The target is a DUF3224 domain-containing protein.

Target sequence: MNRHVTGTFTFASWEENTSAEAEGGAKLGRASVANTFTGAVEAAGAVEYALVYTSPTEGVFCGYEHLTGSVEGRAGAFVIEHRGRFSGDTVHCALTVVPGSGSGELAGITGGGSFIARQGEPTTTYALDYHLG

Starting nanobody, numbered sequentially rather than by an antibody scheme: DVQLVESGGGVVQPGGSLRLSCVASGYDSSSFLFGWYRQAPGKEREKVAHIASMGMTNYADSAKGRFTISRDESKNTVYLQMNSLRPEDTAAYYCRAYDTDTGEYYWGQGTLVTVSS

The predicted pose of the binder on its target:
């Protein structure tokens, strides 16, 4: 079964610290973020990010988010990879379901998606294309 | 020393708009995460809006759809645009900065917003 679905998320908490920094160079950070997903995905998310700032408003990031809840009414958990960049007021992120991470009614979930977040928007819209066999 | 100075508060009628500003100074290489909080008389201070790293934003339910947080890095300024103001928005509004290098929080002195008919 292949599905294209959408929804929104927002963060509930965001803790971030600098891990390494060189004067005049890039800054490496890490963040622990709790998210709330609504829409086709109804779940609590916990993501761990590694971030590289090439300036205060420019950089790239990656991380893994563990989601617990449901996808279109199917209860379970799974992990998605985040890989993205931020520039000015906009974030672009590709999402990839980690194969083998699904449990419960989400066992065997695969897929991917994306989000674009803009400064000032109250929530972030995501799109997800997933497969359940 | 990091200093935050809020401005833009005042008296407005219900349905009106205000833009609060928070000018940050006294830092060079630190990354700050900014937020707006408010405290009405006799109530606890509550989050209104938060702008996290990468520019992600979050709003309290009472602010969604009416308030917008934004940042102008070139002016070291964070804004809160408040539209469709209601009497229950009457409060002192505070800017908060979190320094991701040190883990320390900084608060401004606040600016008063009064919404009265």
């Amino acid at each position: 079964m292949n599905r294209h679905v959408t929804g929104t998320f927002t963060f509930a908490s965001w803790e971030e610290n600098t891990s390494a920094e060189a004067e005049g160079g890039a800054k490496l950070g890490r963040a622990s973020v709790a998210n709330t997903f609504t829409g086709a995905v109804e779940a609590a998310g916990a993501v761990e990010y590694a971030l590289v700032y090439t300036s205060p408003t420019e950089g790239v990031f990656c991380g893994y988010e563990h989601l617990t809840g449901s996808v279109e009414g199917r209860a379970g958990a799974f992990v998605i990879e985040h890989r993205g960049r931020f520039s000015g007021d906009t974030v672009h992120c590709a999402l990839t379901v980690v194969p083998g991470s699904g449990s419960g009614e989400l066992a065997g979930i695969t897929g991917g998606g994306s989000f674009i977040a803009r400064q000032g928007e109250p929530t972030t819209t995501y799109a997800l294309d997933y497969h359940l066999g | 020393d990091v200093q935050l100075v809020e401005s833009g508060g005042g008296v407005v009628q219900p349905g009106g708009s205000l833009r609060l500003s928070c000018v940050a100074s006294g830092y060079d290489s630190s990354s700050f995460l900014f937020g707006w909080y408010r405290q009405a008389p006799g109530k606890e201070r509550e989050k209104v809006a938060h702008i996290a790293s990468m520019g992600m934003t979050n709003y309290a339910d009472s602010a969604k759809g009416r308030f917008t947080i934004s940042r102008d890095e070139s002016k070291n300024t964070v804004y809160l645009q408040m539209n469709s103001l209601r009497p229950e928005d009457t409060a002192a509004y505070y800017c908060r900065a979190y320094d991701t290098d040190t883990g320390e929080y900084y608060w401004g002195q606040g600016t008063l917003v009064t919404v009265s008919s």

All structures and outcomes here are computed predictions, not measurements from an assay.

## Round 1: D101E

Q: Is the D101E variant predicted to bind worse than the starting design, our first incumbent?

A: No, they are comparable, so the incumbent stays. In the binder's CDR3, D101 hydrogen-bonds to target T18 and forms a salt bridge with target K27, close to the like-charged target E21. The longer glutamate rests against T18 and remains near E21, but makes neither bond. Binder S31 also loses its hydrogen bond to K27, while binder T57 and T100 gain contacts that may compensate.

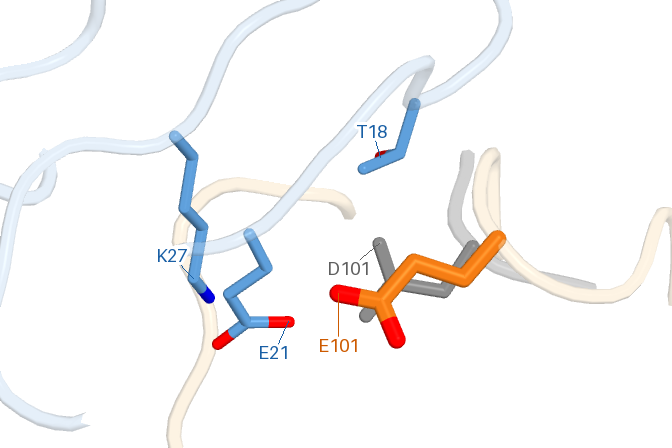
D101E beside target T18, E21 and K27, with the old side chain gray, the new one orange and target residues blue. Each close-up shows one of several predicted models, with close polar atoms joined by dashes; only those that persist from model to model count as bonds in the text.

## Round 2: N58Y

Q: Which better describes the N58Y variant in the predictions: a stronger binder than the incumbent, or a weaker one?

A: A much weaker one. In the binder's CDR2, N58 lies against target F11 and hydrogen-bonds to its backbone. The variant has no reliable modelled pose, but a plausible inference is that tyrosine is too bulky to reproduce the small amide's fit against this strand.

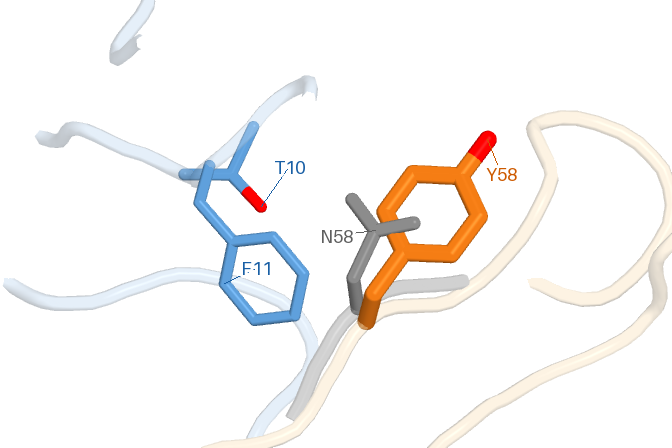
N58Y, laid onto the earlier design's pose, with target T10 and F11.

## Round 3: S53F

Q: Would you expect S53F to help this binder engage the target?

A: No, it is predicted to hinder engagement severely. Binder S53, in CDR2, hydrogen-bonds to target E16 and sits against target Y53. Phenylalanine removes the hydroxyl and adds a large ring. Crowding is a likely cause, though the variant cannot be placed on the target with confidence.

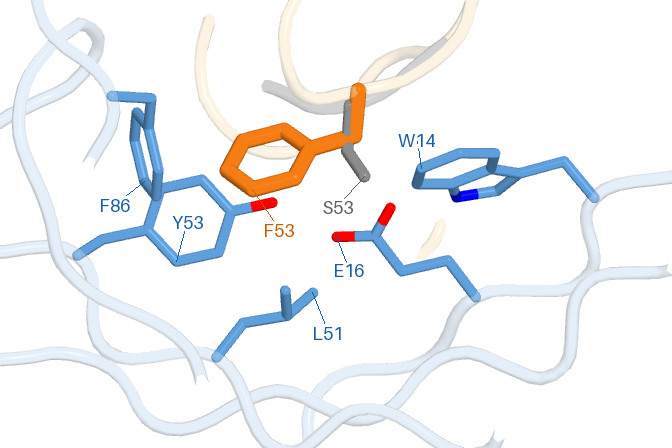
S53F with target W14, E16, L51, Y53 and F86.

## Round 4: A52G

Q: Should I expect A52G to boost binding?

A: No, expect a decline. The methyl group of binder A52, in CDR2, rests on target W14. Glycine removes that small hydrophobic contact and makes the backbone more flexible. Either could matter, and the variant's pose is too uncertain to tell them apart.

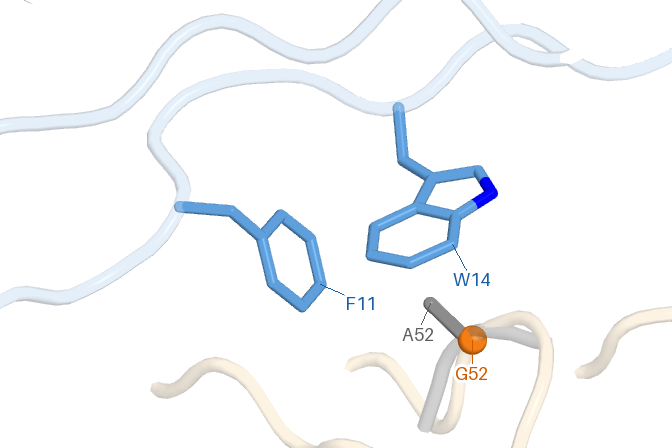
A52G with target F11 and W14.

## Round 5: Y59S

Q: Is the Y59S variant predicted to bind worse than the incumbent?

A: No, they are about level, and the change is not kept. Binder Y59, in CDR2, meets a target loop, hydrogen-bonding to the G120 backbone and leaning on P122. Serine makes no lasting contact with the target, which suggests that the tyrosine's interactions are dispensable.

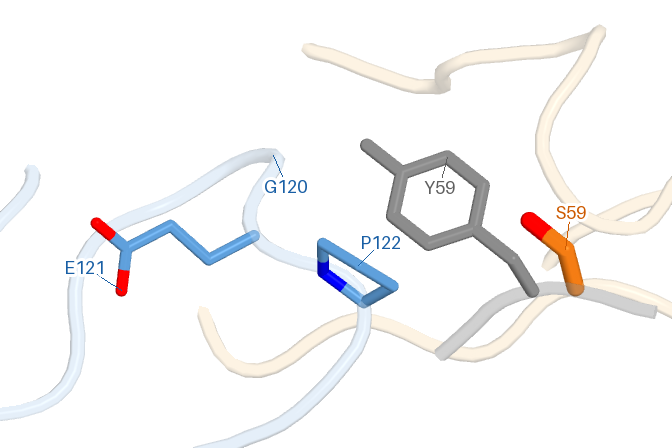
Y59S with target G120, E121 and P122.

## Round 6: M56W

Q: Is the M56W variant modelled as a stronger binder than the incumbent, or a weaker one?

A: A far weaker one. Binder M56, in CDR2, nestles among target F9, F11, W14, V91 and A117, a hydrophobic patch on the strands. No dependable pose emerges with tryptophan. It is also hydrophobic, but its broad, rigid rings probably cannot fit a space to which flexible methionine adapts.

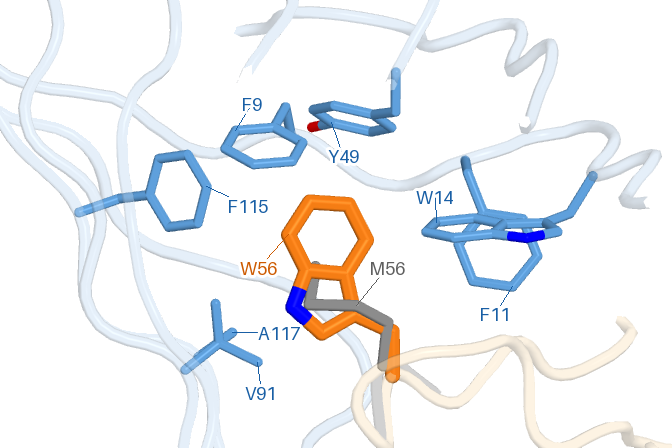
M56W with target F9, F11, W14, Y49, V91, F115 and A117.

## Round 7: A52F

Q: Would you expect A52F to help the binder engage the target?

A: No, predicted engagement falls sharply. Binder A52 already touches target W14, and with phenylalanine there the binder's placement becomes uncertain. Since glycine also does worse, the position seems to have room for a methyl group, and to benefit from one, without accommodating a ring.

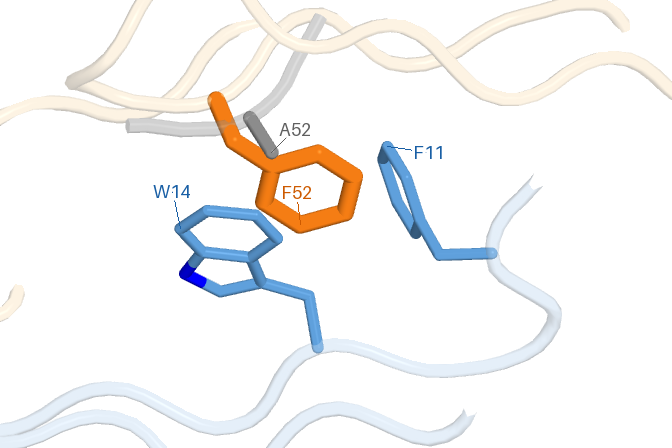
A52F with target F11 and W14.

## Round 8: S31G

Q: Should I expect S31G to boost binding?

A: No, expect essentially no change, so serine stays. Binder S31, in CDR1, hydrogen-bonds to target K27, whereas glycine only grazes it. The bond appears to be worth little, perhaps because water can satisfy both partners just as well.

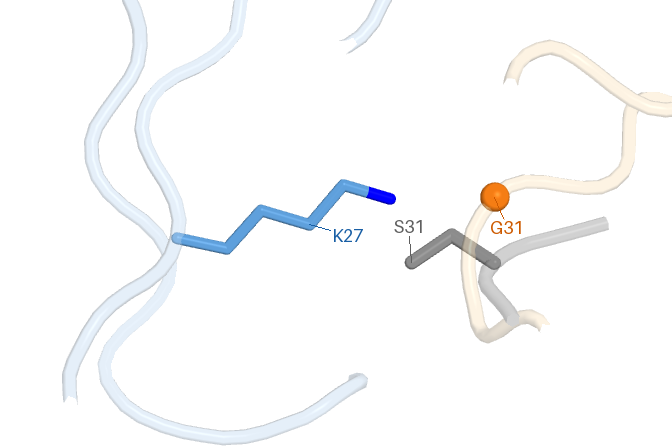
S31G with target K27.

## Round 9: Y59K

Q: Is the Y59K variant predicted to bind worse than the incumbent?

A: Yes, far worse. Lysine replaces the binder tyrosine that contacts target G120 and P122, and the variant yields no trustworthy pose. Serine gives up those contacts without penalty, so the trouble probably comes from lysine itself, perhaps its positive charge. The contacts do not settle why.

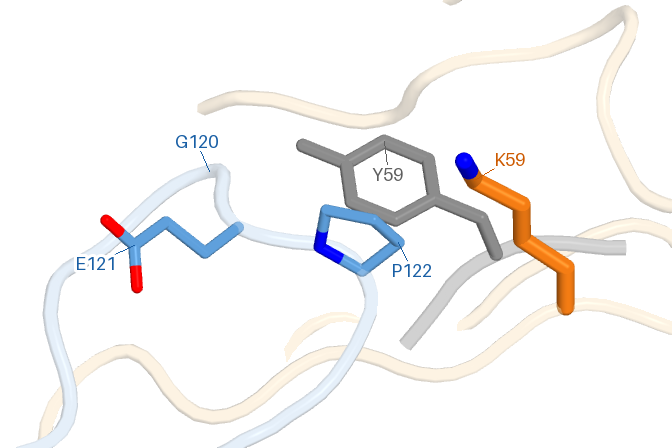
Y59K with target G120, E121 and P122.

## Round 10: S53G

Q: Which better describes the S53G variant in the predictions: a stronger binder than the incumbent, or a weaker one?

A: A much stronger one, and it becomes the incumbent. Binder position 53 gives up its hydrogen bond to target E16 and now only brushes target W14, E16 and Y53. Elsewhere, binder T57 gains a hydrogen bond to the target G120 backbone and binder T100 gains one to target T18, while binder I51 loses contact with target Q119.

Glycine's small size or backbone freedom may let the surrounding residues settle more favorably. That reading also fits the poor result with phenylalanine.

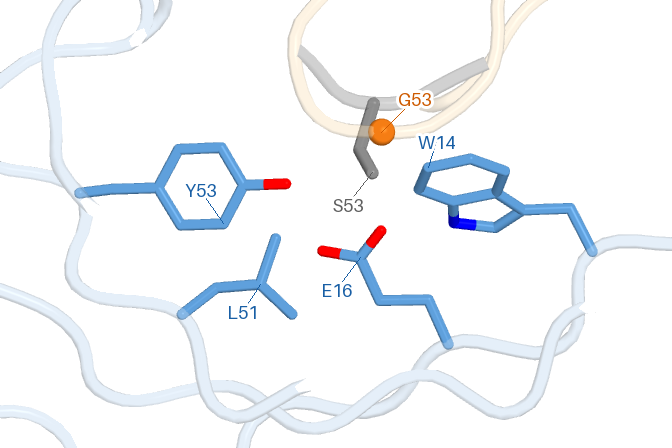
S53G with target W14, E16, L51 and Y53.

## Round 11: Y98R

Q: Would you expect Y98R, added to S53G, to help the binder engage the target?

A: Yes, it is predicted to help, and the incumbent now carries both changes. Binder Y98, in CDR3, hydrogen-bonds to target N17. Arginine keeps a bond to N17 and adds one to the backbone of target E16, while binder I51 regains its contact with target Q119. Arginine's reach and multiple hydrogen-bond donors probably suit this strand, although no salt bridge appears.

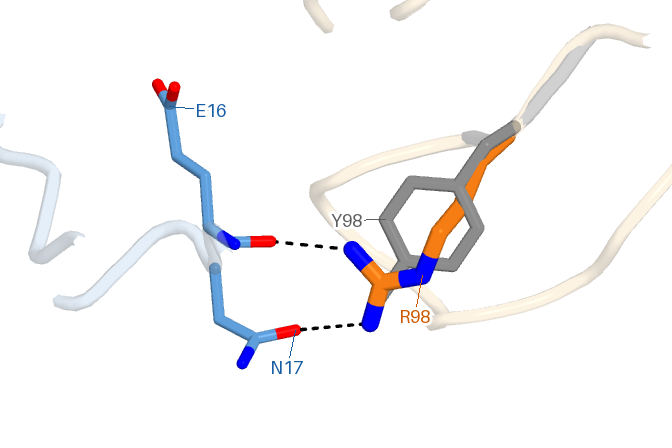
Y98R with target E16 and N17.

## Round 12: S29D

Q: Should I expect S29D to boost binding?

A: No, expect about the same binding, and the incumbent stands. Binder S29, in CDR1, makes only glancing contact with target K27. Aspartate does the same, forming no salt bridge despite its complementary charge. Binder T100 picks up contact with target N17 and binder M56 loses contact with target F9, with no clear net effect.

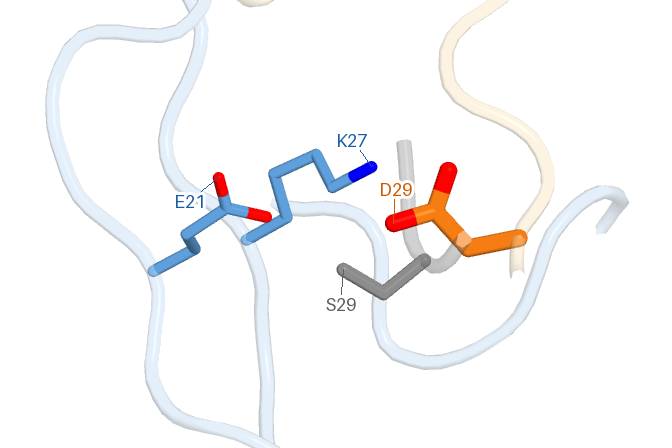
S29D with target E21 and K27.

## Round 13: L33Y

Q: Is the L33Y variant predicted to bind worse than the incumbent?

A: Yes, much worse. Binder L33, in CDR1, scarcely reaches target W14 and E16, whereas tyrosine presses against W14. Binder R98 gains a salt bridge with target E15, and binder D101 a hydrogen bond to the target T18 backbone.

However, R98 loses its bond to the target E16 backbone, and binder T57 loses both its packing and its hydrogen bond with target G120. The larger ring may shift the binder away from interactions that matter more than the new ones.

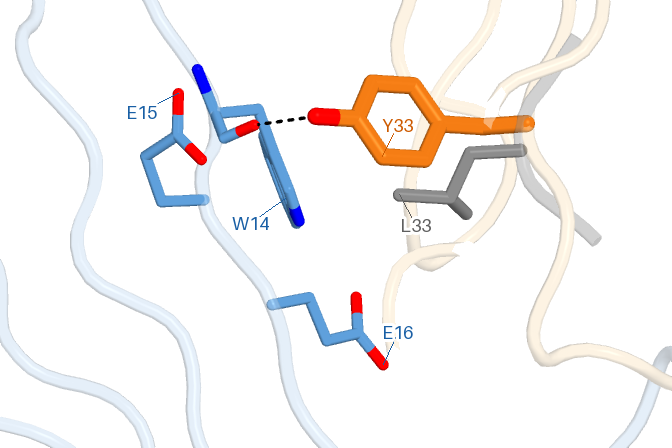
L33Y with target W14, E15 and E16.

## Round 14: G53F

Q: Is the G53F variant modelled as a stronger binder than the incumbent, or a weaker one?

A: A far weaker one. Phenylalanine lies against target E16 and Y53, which binder G53 only skims. Meanwhile, binder T57 loses its packing against target Q119 and G120 and its hydrogen bond to the G120 backbone. Together with S53F, this suggests that bulk here props CDR2 away from the target loop.

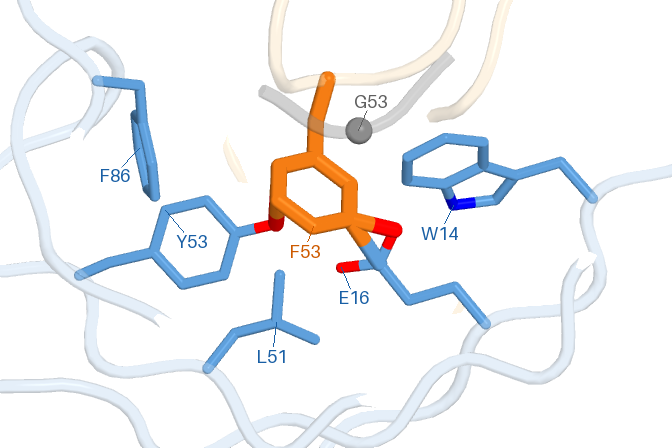
G53F with target W14, E16, L51, Y53 and F86.

## Round 15: R98D

Q: Would you expect R98D to help the binder engage the target?

A: No, it is expected to hinder engagement greatly. Binder R98 hydrogen-bonds to target N17 and the E16 backbone, while aspartate holds no stable target contact. Packing also disappears between binder I51 and target Q119, and between binder T57 and target G120. Aspartate is probably too short to reach as arginine and tyrosine do, lacks their donor groups, and may be repelled by the acidic strand.

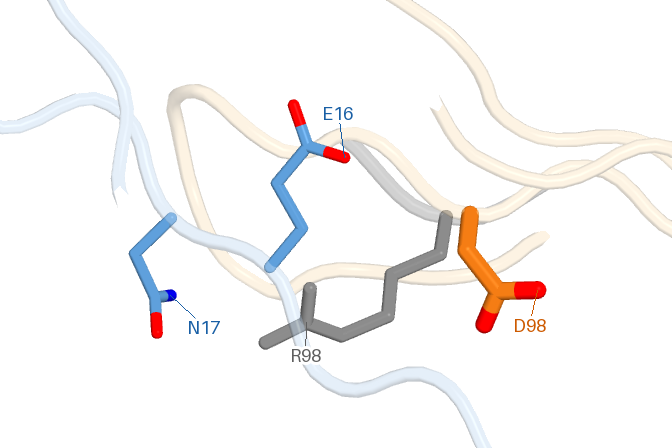
R98D with target E16 and N17.

## What the predictions favor

The best design carries S53G and Y98R. It has a confidently modelled interface and is predicted to bind far better than the starting nanobody.

Final sequence: DVQLVESGGGVVQPGGSLRLSCVASGYDSSSFLFGWYRQAPGKEREKVAHIAGMGMTNYADSAKGRFTISRDESKNTVYLQMNSLRPEDTAAYYCRARDTDTGEYYWGQGTLVTVSS

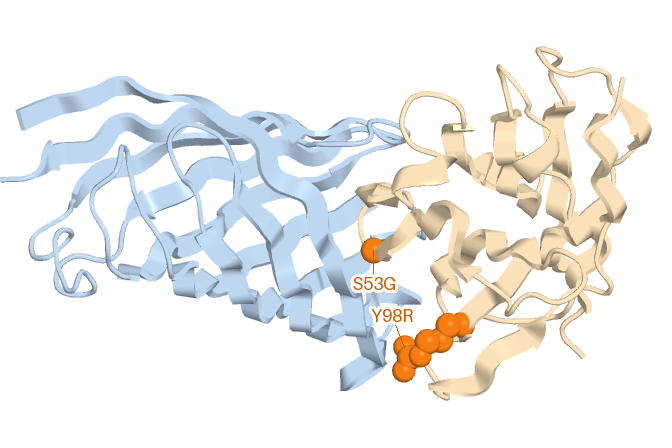
The final complex, with the target pale blue, the binder pale orange and side chains that differ from the start as orange spheres.

The predictions favor a binder whose CDR2 fits closely onto the target's hydrophobic strands. Binder M54, which no round varies, contacts target W14, Y49, L51, F61 and F86, while binder M56 covers the patch around target F11 and W14. Among the side chains tried, the binder does best with small alanine at 52, glycine at 53, flexible methionine at 56 and the compact amide of asparagine at 58.

Hydrogen bonds flank this core. Binder T57 holds the target backbone at G120 and E121, and binder T100 and D101 engage target T18. At binder position 98, the predictions favor a long donor, arginine, that reaches both target E16 and N17.

The changes S29D, S31G, Y59S and D101E make little predicted difference. The binder features to avoid are glycine at 52, lysine at 59, aspartate at 98 and large aromatic rings at 33, 52, 53, 56 or 58, even where a ring adds contacts of its own.